# Minibinder mutations at a strand edge of a bacterial amidinotransferase

A glutamate on a loop, just past the end of an exposed β-strand, marked this site on a bacterial amidinotransferase. Beside it lay a helix bearing both acidic and basic side chains. All structures and effects described here were a model's predictions, with no experiment to confirm them.

Target sequence: MFSAAGFTHAIVRKPGLNFADGITTAALGTPDYATVLDQHAAYISTLQQLGLTVIELDPLPAHPDAHFVEDPAVIVPEVAVLANMGAPARQGEEAAMAPVLAKYRALVHVEPPGTFDGGDVLVVEKHCMIGLSERTNQCGARQLGETLARYGYRWDAIPVGAGLHFKSSVNYVGKNALLIDATFVDHPAFAGYDNLVIDPDEAYAANTLWINGHLLMPAGFPKTKAQLATLEQPIIELETSELRKMDGGLTCLSLRF

Starting binder sequence: MIEFEFTDEEEAKALSARLRELAAEEAAENGLDDGDGASAYMIIYETKYDGDTPTYYVTVSRR

The predicted pose of the binder on its target:
């Protein structure tokens, strides 16, 4: 399914009026709600232009981070796996995802004491790379990885260290290439890929999303754009200024399947 | 592999939680670290839908 022919659907959730109350380490100021909505709408329009049917969910008033729908679940052709979220404030978001995911997949539930956030989970074809972080522990990674192994996936657990999710630092960019933070250079899980090492001055641009042969990247990162251009795939730049204030990137805004 | 089927979500969750506790006790008795799923057993809690009707499954298998 995660072949070049790719994705047909995306699930997104509209940012709620309380999104500025979400978890952040960015220290980049308070996001502007009207601008968040414009940036989110442009993201949805781009997914639609790329041929995806977009399923738009309403905000969750109890969960200011709920528009980051990548975190509550992992979805692959064979199954959807609901997280036990690592951050207490986000627990319960996975239950809100269950009805929409159930229309497309059987659901497997990661259970205590295991935790994971989908932002720590990178799936490339039949390879599942799971970041071990403050949000995703080894028990959760094992439950997720063993579930996918039943369907022929191989999986690797990769220490991420302190900080945000694995996919803040590592993403698949097509053409058997990973866009990676320098701290992951030579990691054995990446041995089968070509690695593009991001310049530290442009670290946020690791939040690049590959969809159906196109690269969606945050606007304003010319070094990273030049690196990605070597892959000879169409590049679409999107404004993400307000999402970045809440530690969000392009991969965080949807589940693609 | 042994699979238990339920129509009641709370019964399925209770069995899954109890099975994880038993697996952890066995692992501790055998000198294994079980806080991260290292026990001799894999427990999977799964929900499948027929239309809007869920059925809940708890699967136990030996690693």
């Amino acid at each position: 399914m995660f072949s070049a022919a790719g994705f047909t659907h995306a699930i997104v959730r509209k940012p709620g009026l309380n999104f500025a109350d979400g978890i952040t380490t960015a220290a980049l100021g308070t996001p502007d709600y009207a601008t968040v909505l414009d940036q989110h709408a442009a993201y949805i329009s781009t997914l639609q232009q790329l041929g995806l049917t977009v399923i738009e969910l309403d905000p969750l008033p109890a969960h200011p981070d709920a528009h980051f729908v990548e975190d509550p679940a992992v979805i692959v052709p064979e199954v959807a796996v609901l997280a036990n979220m690592g951050a207490p404030a986000r627990q319960g978001e996975e239950a809100a995802m269950a009805p929409v995911l159930a229309k497309y997949r059987a659901l497997v539930h990661v259970e205590p004491p295991g935790t994971f956030d989908g932002g720590d989970v990178l799936v490339v074809e039949k390879h599942c790379m799971i970041g071990l972080s403050e949000r995703t522990n080894q028990c959760g990674a094992r439950q997720l990885g063993e579930t996918l192994a039943r369907y022929g996936y191989r999986w690797d657990a990769i220490p991420v260290g302190a900080g945000l999710h694995f996919k803040s630092s590592v993403n698949y960019v097509g053409k058997n290439a990973l866009l990676i933070d320098a701290t992951f250079v030579d990691h054995p899980a990446f041995a089968g890929y070509d690695n593009l090492v991001i310049d530290p001055d442009e670290a946020y641009a690791a939040n690049t999303l590959w969809i159906n042969g196109h690269l969606l990247m945050p606007a304003g990162f010319p070094k990273t754009k030049a690196q990605l251009a070597t892959l000879e795939q169409p590049i679409i730049e999107l404004e993400t200024s307000e999402l970045r204030k809440m530690d969000g990137g392009l991969t965080c805004l949807s589940l693609r399947f | 592999m042994i699979e238990f089927e339920f129509t009641d979500e709370e019964e399925a969750k209770a069995l899954s939680a109890r099975l994880r506790e038993l697996a952890a006790e066995e692992a501790a008795e055998n000198g294994l670290d079980d806080g991260d799923g290292a026990s001799a057993y894999m427990i999977i809690y799964e929900t499948k839908y027929d239309g809007d009707t869920p059925t809940y499954y708890v699967t136990v298998s030996r690693r």

The glutamate was target E111, met by S16 and R20 from the first helix of the 63-residue binder. The binder's second strand paired with the target strand, with backbone hydrogen bonds from Y45 to target H109 and from T47 to target L107. Binder D36, M42 and R63 faced the target helix running from Q138 to R150. Each variant was made from, and compared with, the best design so far, called the baseline.

## The paired strands and the E111 loop

The first variant, E46V, was far less likely to bind, by the model. In the baseline, E46 sat on the binder's second strand against target V108, but with valine the binder could not be placed reliably. Valine normally suits both a strand and a nonpolar neighbour, so the contacts did not explain the loss.

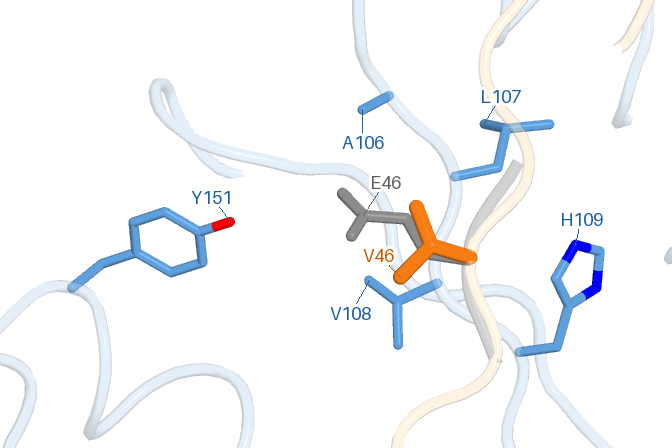
E46V near target V108 and H109, with the old side chain in gray, the new one in orange and target residues in blue. Only one of the repeated predictions is pictured each time, with dashes for its possible hydrogen bonds; the description keeps to bonds found in a majority of the models.

With R20I, in the binder's first helix, computed binding fell steeply. The arginine had formed a salt bridge with target E111 and a hydrogen bond to target Q143. Isoleucine, short and nonpolar, could supply neither, which may be why no dependable complex emerged.

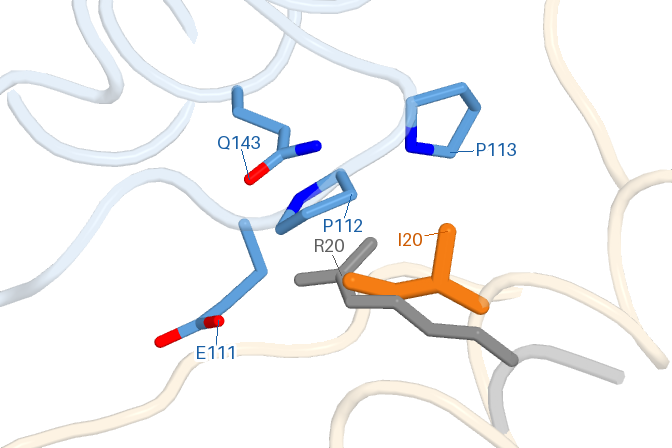
R20I beside target E111, P112 and Q143.

Combining R20E with the strand mutation I44Y also sent computed binding far down, leaving the binder's position uncertain. R20E put an acid where arginine had paired with target E111, while I44Y enlarged the side chain that had rested on target V108. Repulsion and crowding were both plausible, and this variant could not separate them.

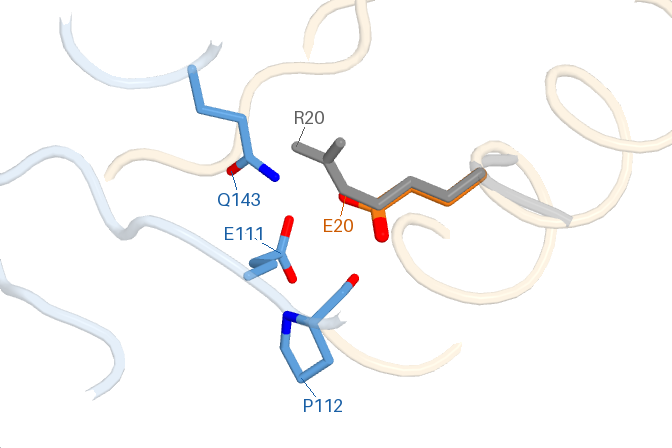
R20E near target E111 and Q143, with the variant laid onto the earlier design's pose.

## The target helix around R142 and E146

R63K, at the binder's C-terminus, made the design more likely to bind, by the model, and entered the baseline. Like arginine, lysine formed a salt bridge with target E146 while lying close to the positive charge of target R142. It also packed against E146, suggesting that its slimmer tip fitted this mixed-charge spot better.

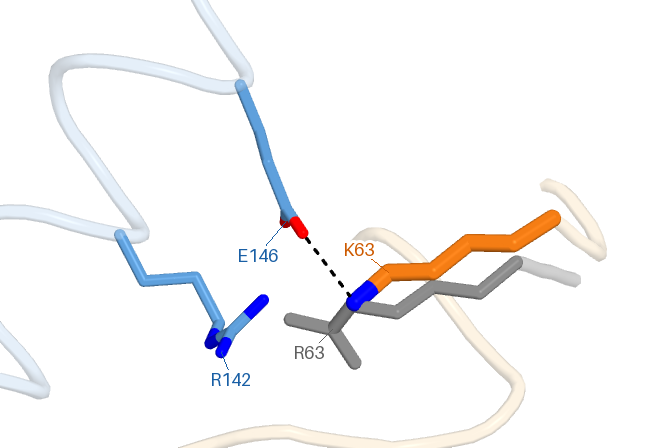
R63K with target R142 and E146.

D36E and M42S together left computed binding about level and were not kept. In the binder loop, E36 preserved the contact with target Q138 and the backbone hydrogen bond to target R142. On the strand, methionine had lain across target E146 and R150, whereas serine hardly reached E146. Binder R20 also stopped packing on target E111. The lost packing was apparently dispensable in this combination.

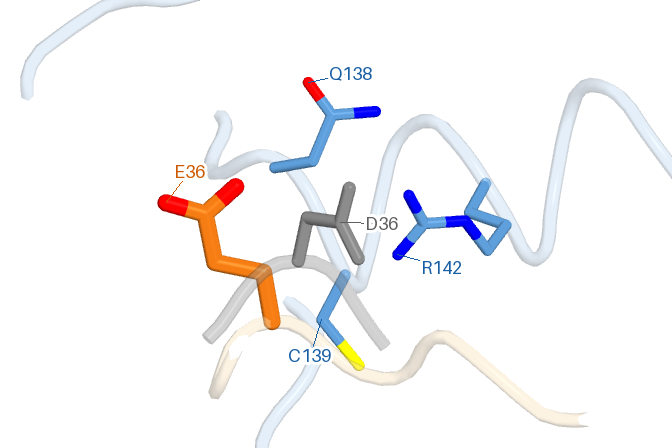
D36E next to target Q138, C139 and R142.

The single mutation M42Q was about as likely to bind as the baseline, by the model, so methionine stayed. Glutamine gave up the packing against target E146 and R150 but donated a hydrogen bond to the E146 backbone. The two effects may have roughly cancelled.

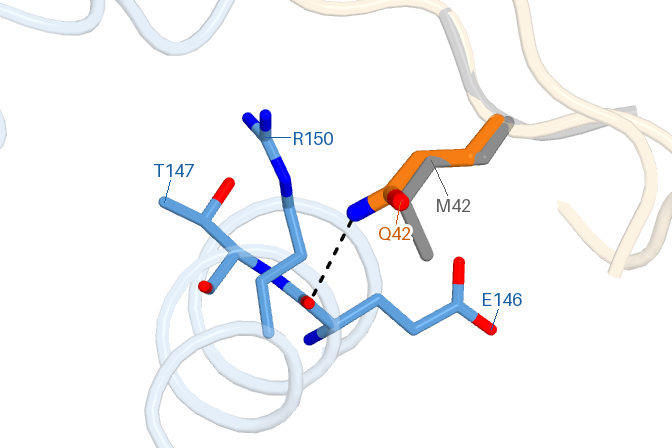
M42Q alongside target E146, T147 and R150.

## The flanks at A106 and Q138

Computed binding dropped sharply with K48F. This lysine, late in the binder's second strand, had leaned on target A106, and the phenylalanine variant yielded no trustworthy arrangement of the chains. A rigid ring may have been a poor substitute for a flexible, charged side chain, though the contact with alanine did not establish why.

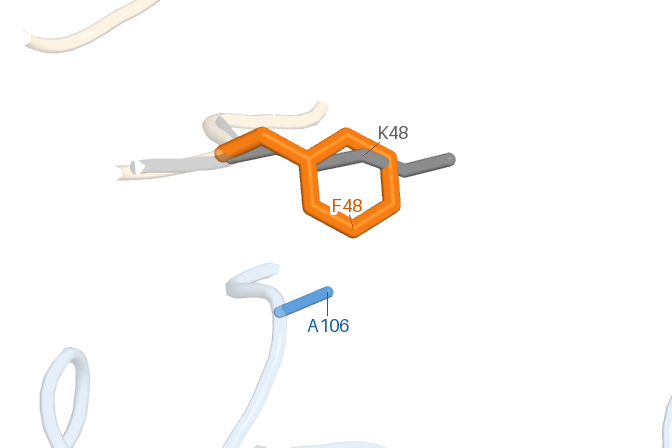
K48F and target A106.

On its own, D36E made no appreciable difference to computed binding and was set aside. The longer acid still touched target Q138 and kept the backbone hydrogen bond to target R142, a bond that needs no particular side chain. Nearby, binder D34 gained a salt bridge with R142, without evident benefit.

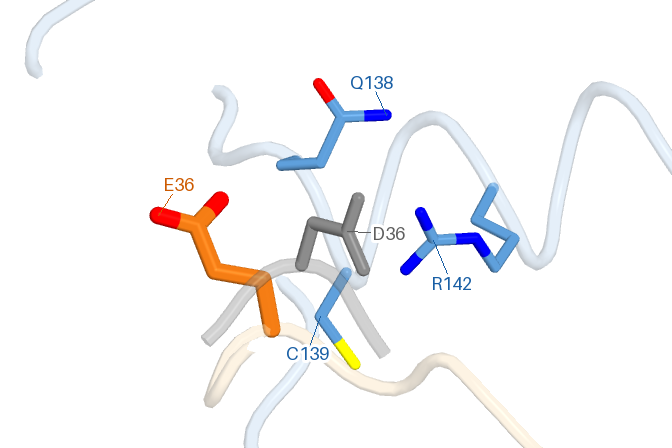
D36E against target Q138, C139 and R142.

## The binder's first helix and second strand

R20H left the design much less likely to bind, by the model. The baseline arginine had packed against target E111 and Q143 and paired with the charge of E111, whereas the histidine variant had no well-defined placement. Histidine is shorter and mostly uncharged at neutral pH, so the result suggested that polarity alone was not enough here.

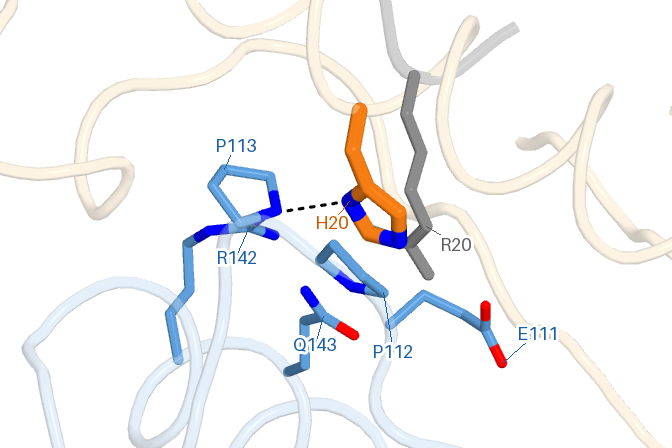
R20H among target E111, P112, R142 and Q143.

A variant carrying S16A and Y49P showed a large fall in computed binding and no reliable complex. Alanine removed the hydroxyl that had hydrogen-bonded to target E111. Proline removed the ring that had lain on target A102, and could also have distorted the end of the binder strand. Either mutation, or both, might have been responsible.

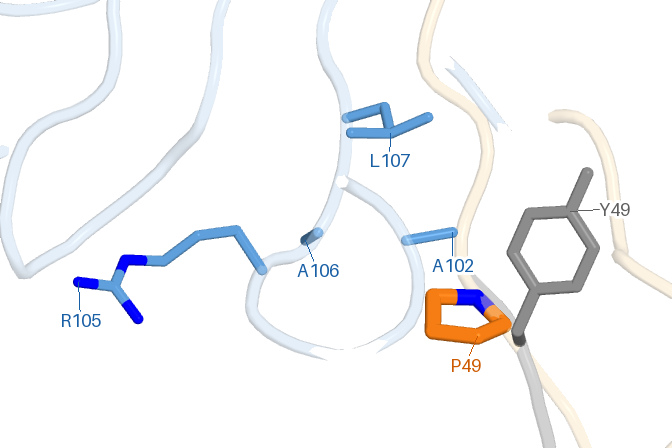
Y49P near target A102, A106 and L107.

When R20S was paired with Y49F, computed binding again went far down, and the model could not settle where the binder sat. Serine could not replace the salt bridge to target E111, while phenylalanine retained the ring that had contacted target A102. The earlier losses at position 20 made R20S the likelier cause, but Y49F was never tested alone.

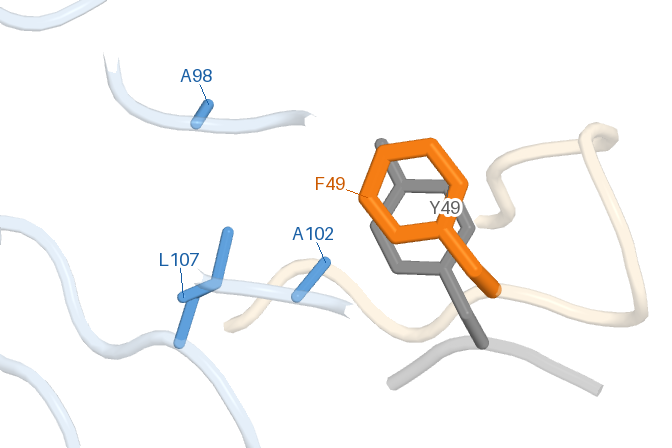
Y49F with target A98, A102 and L107.

By the model, E46F was far less likely to bind than the baseline. The glutamate had rested against target V108, and replacing it once more left the binder without a credible position. Both a small and a large hydrophobic residue had now fared badly, hinting that the glutamate's charge or polarity mattered in a way its contacts did not reveal.

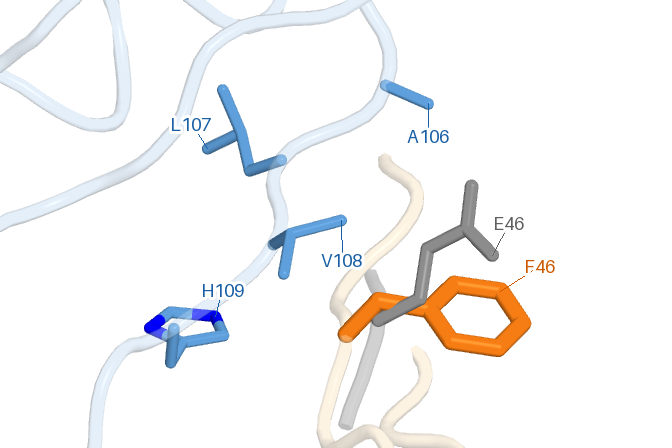
E46F beside target A106, V108 and H109.

## Across the target helix and strand edge

D36H together with M42Q raised computed binding, and both mutations joined the baseline. H36 kept the loop's contacts with target Q138 and R142, and binder D34 gained a salt bridge to R142. Q42 hydrogen-bonded to the backbone of target E146 while also packing on E146 and R150. M42Q alone had been neutral, as had an earlier variant with the D34 bridge. Since D36H was never isolated, the gain could have come from histidine or from the combination.

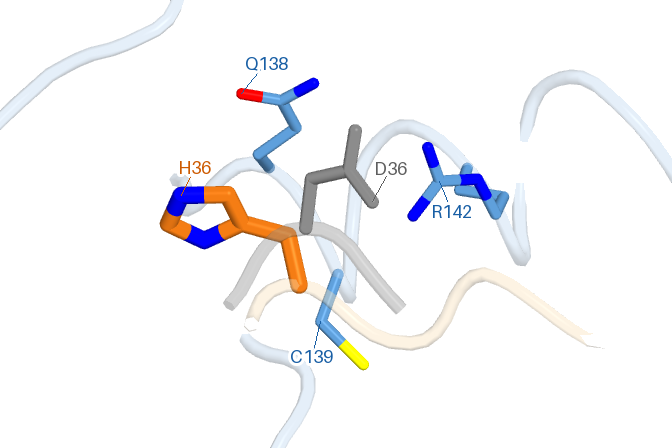
D36H facing target Q138, C139 and R142.

Computed binding went up with Y45R, which was carried forward. In the middle of the binder strand, arginine retained the tyrosine's backbone pairing with target H109 and its packing on H109 and E111. It also added a salt bridge to E111. The likely advantage was that its long stem covered similar surface while its tip complemented the target's charge.

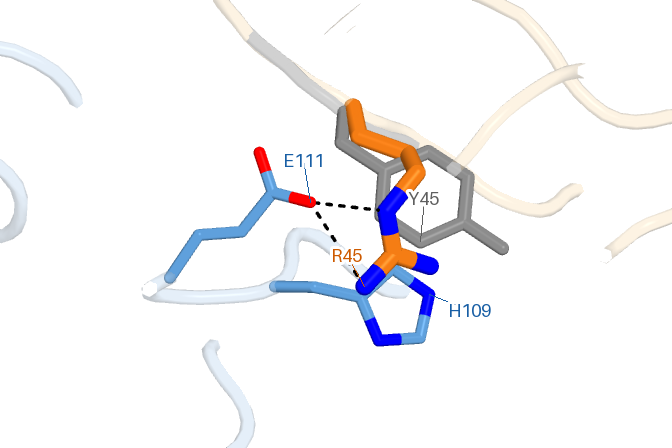
Y45R with target H109 and E111.

Q42E made the design far less likely to bind, by the model. Glutamine had packed on target E146 and donated a hydrogen bond to its backbone. Glutamate, almost identical in shape, touched target R150 but lost that bond and brought a negative charge close to E146. Because methionine had been tolerated without the hydrogen bond, repulsion seemed the better explanation.

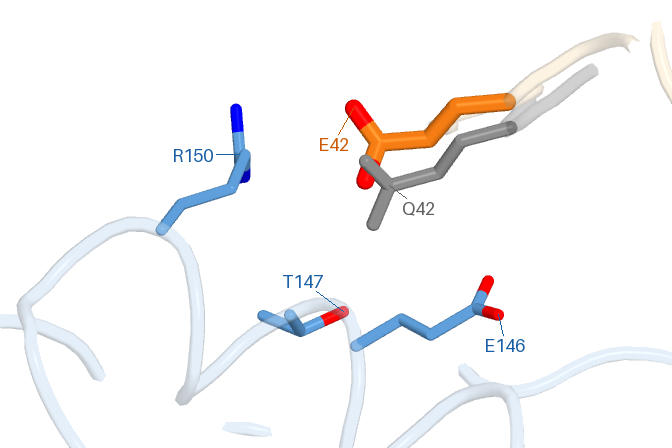
Q42E next to target E146, T147 and R150.

The double mutation R45N and T47N cut computed binding heavily and gave no convincing complex. Both positions had made backbone bonds to the target strand. Their side chains had contributed too, R45 through its salt bridge with target E111 and T47 through a hydrogen bond to target H109. Asparagine is uncharged and a poor strand former, so it may have disturbed both kinds of contact, though neither mutation could be singled out.

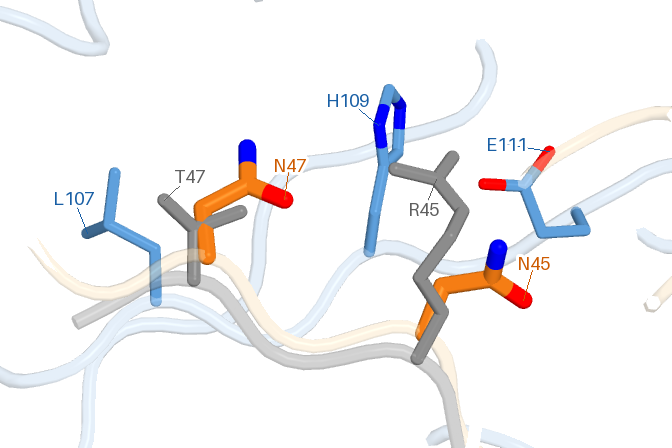
R45N and T47N opposite target L107, H109 and E111.

## Around the target acids E111 and E146

With R20K, computed binding held roughly steady, and the baseline kept its arginine. Lysine maintained the salt bridge to target E111, and elsewhere binder Q42 picked up contact with target R150. As the only tolerated replacement among those tried, lysine supported the inference that position 20 needed a long, positively charged side chain.

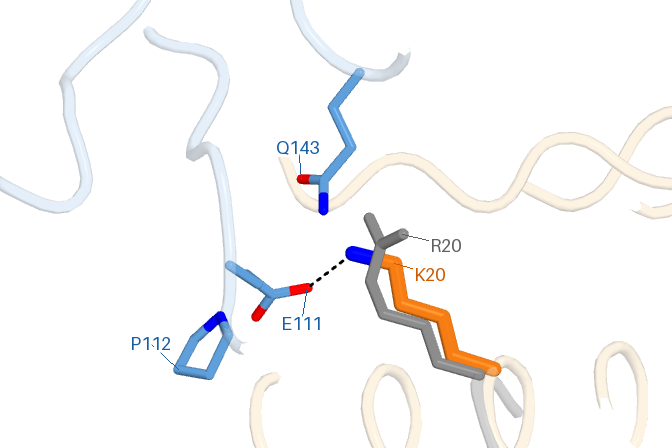
R20K near target E111, P112 and Q143.

Mutating both ends of the binder, with M1Q and K63L, lowered computed binding, and neither change was kept. Residue 1 only grazed target R150 before and after. Leucine at position 63 removed the like-charge encounter with target R142, but lost the salt bridge to target E146 and scarcely reached that residue. The missing bridge was the more plausible cause, although the mutations were not tested separately.

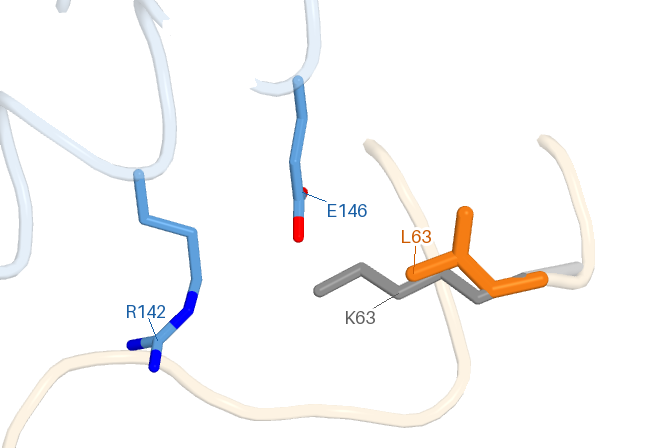
K63L beside target R142 and E146.

## The whole interface

The best design carried D36H, M42Q, Y45R and R63K. By the model, it was far more likely to bind than the starting design, and its interface was predicted with confidence.

Final binder sequence: MIEFEFTDEEEAKALSARLRELAAEEAAENGLDDGHGASAYQIIRETKYDGDTPTYYVTVSRK

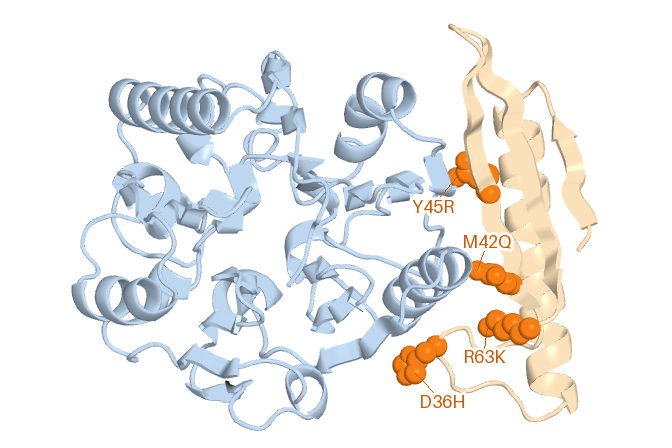
The final complex, with the target in pale blue, the binder in pale orange and side chains that differ from the start as orange spheres.

The predictions favored a binder strand paired with target L107 and H109 through positions 47 and 45, with positive charge gathered around target E111. That meant arginine at binder position 45 and arginine or lysine at 20. The hydroxyls of binder S16 and T47 bonded to target E111 and H109 respectively, though their individual worth was not tested.

Along the target helix, the predictions favored lysine at binder position 63 to pair with target E146, and an uncharged residue at 42, best as glutamine together with histidine at 36. The changes to avoid were a short or uncharged residue at binder position 20, an acid at 42, hydrophobic replacements for E46 and phenylalanine in place of K48. On the weaker evidence of double mutations, the predictions also argued against an acid at 20, leucine at 63, and proline or asparagine in the pairing strand.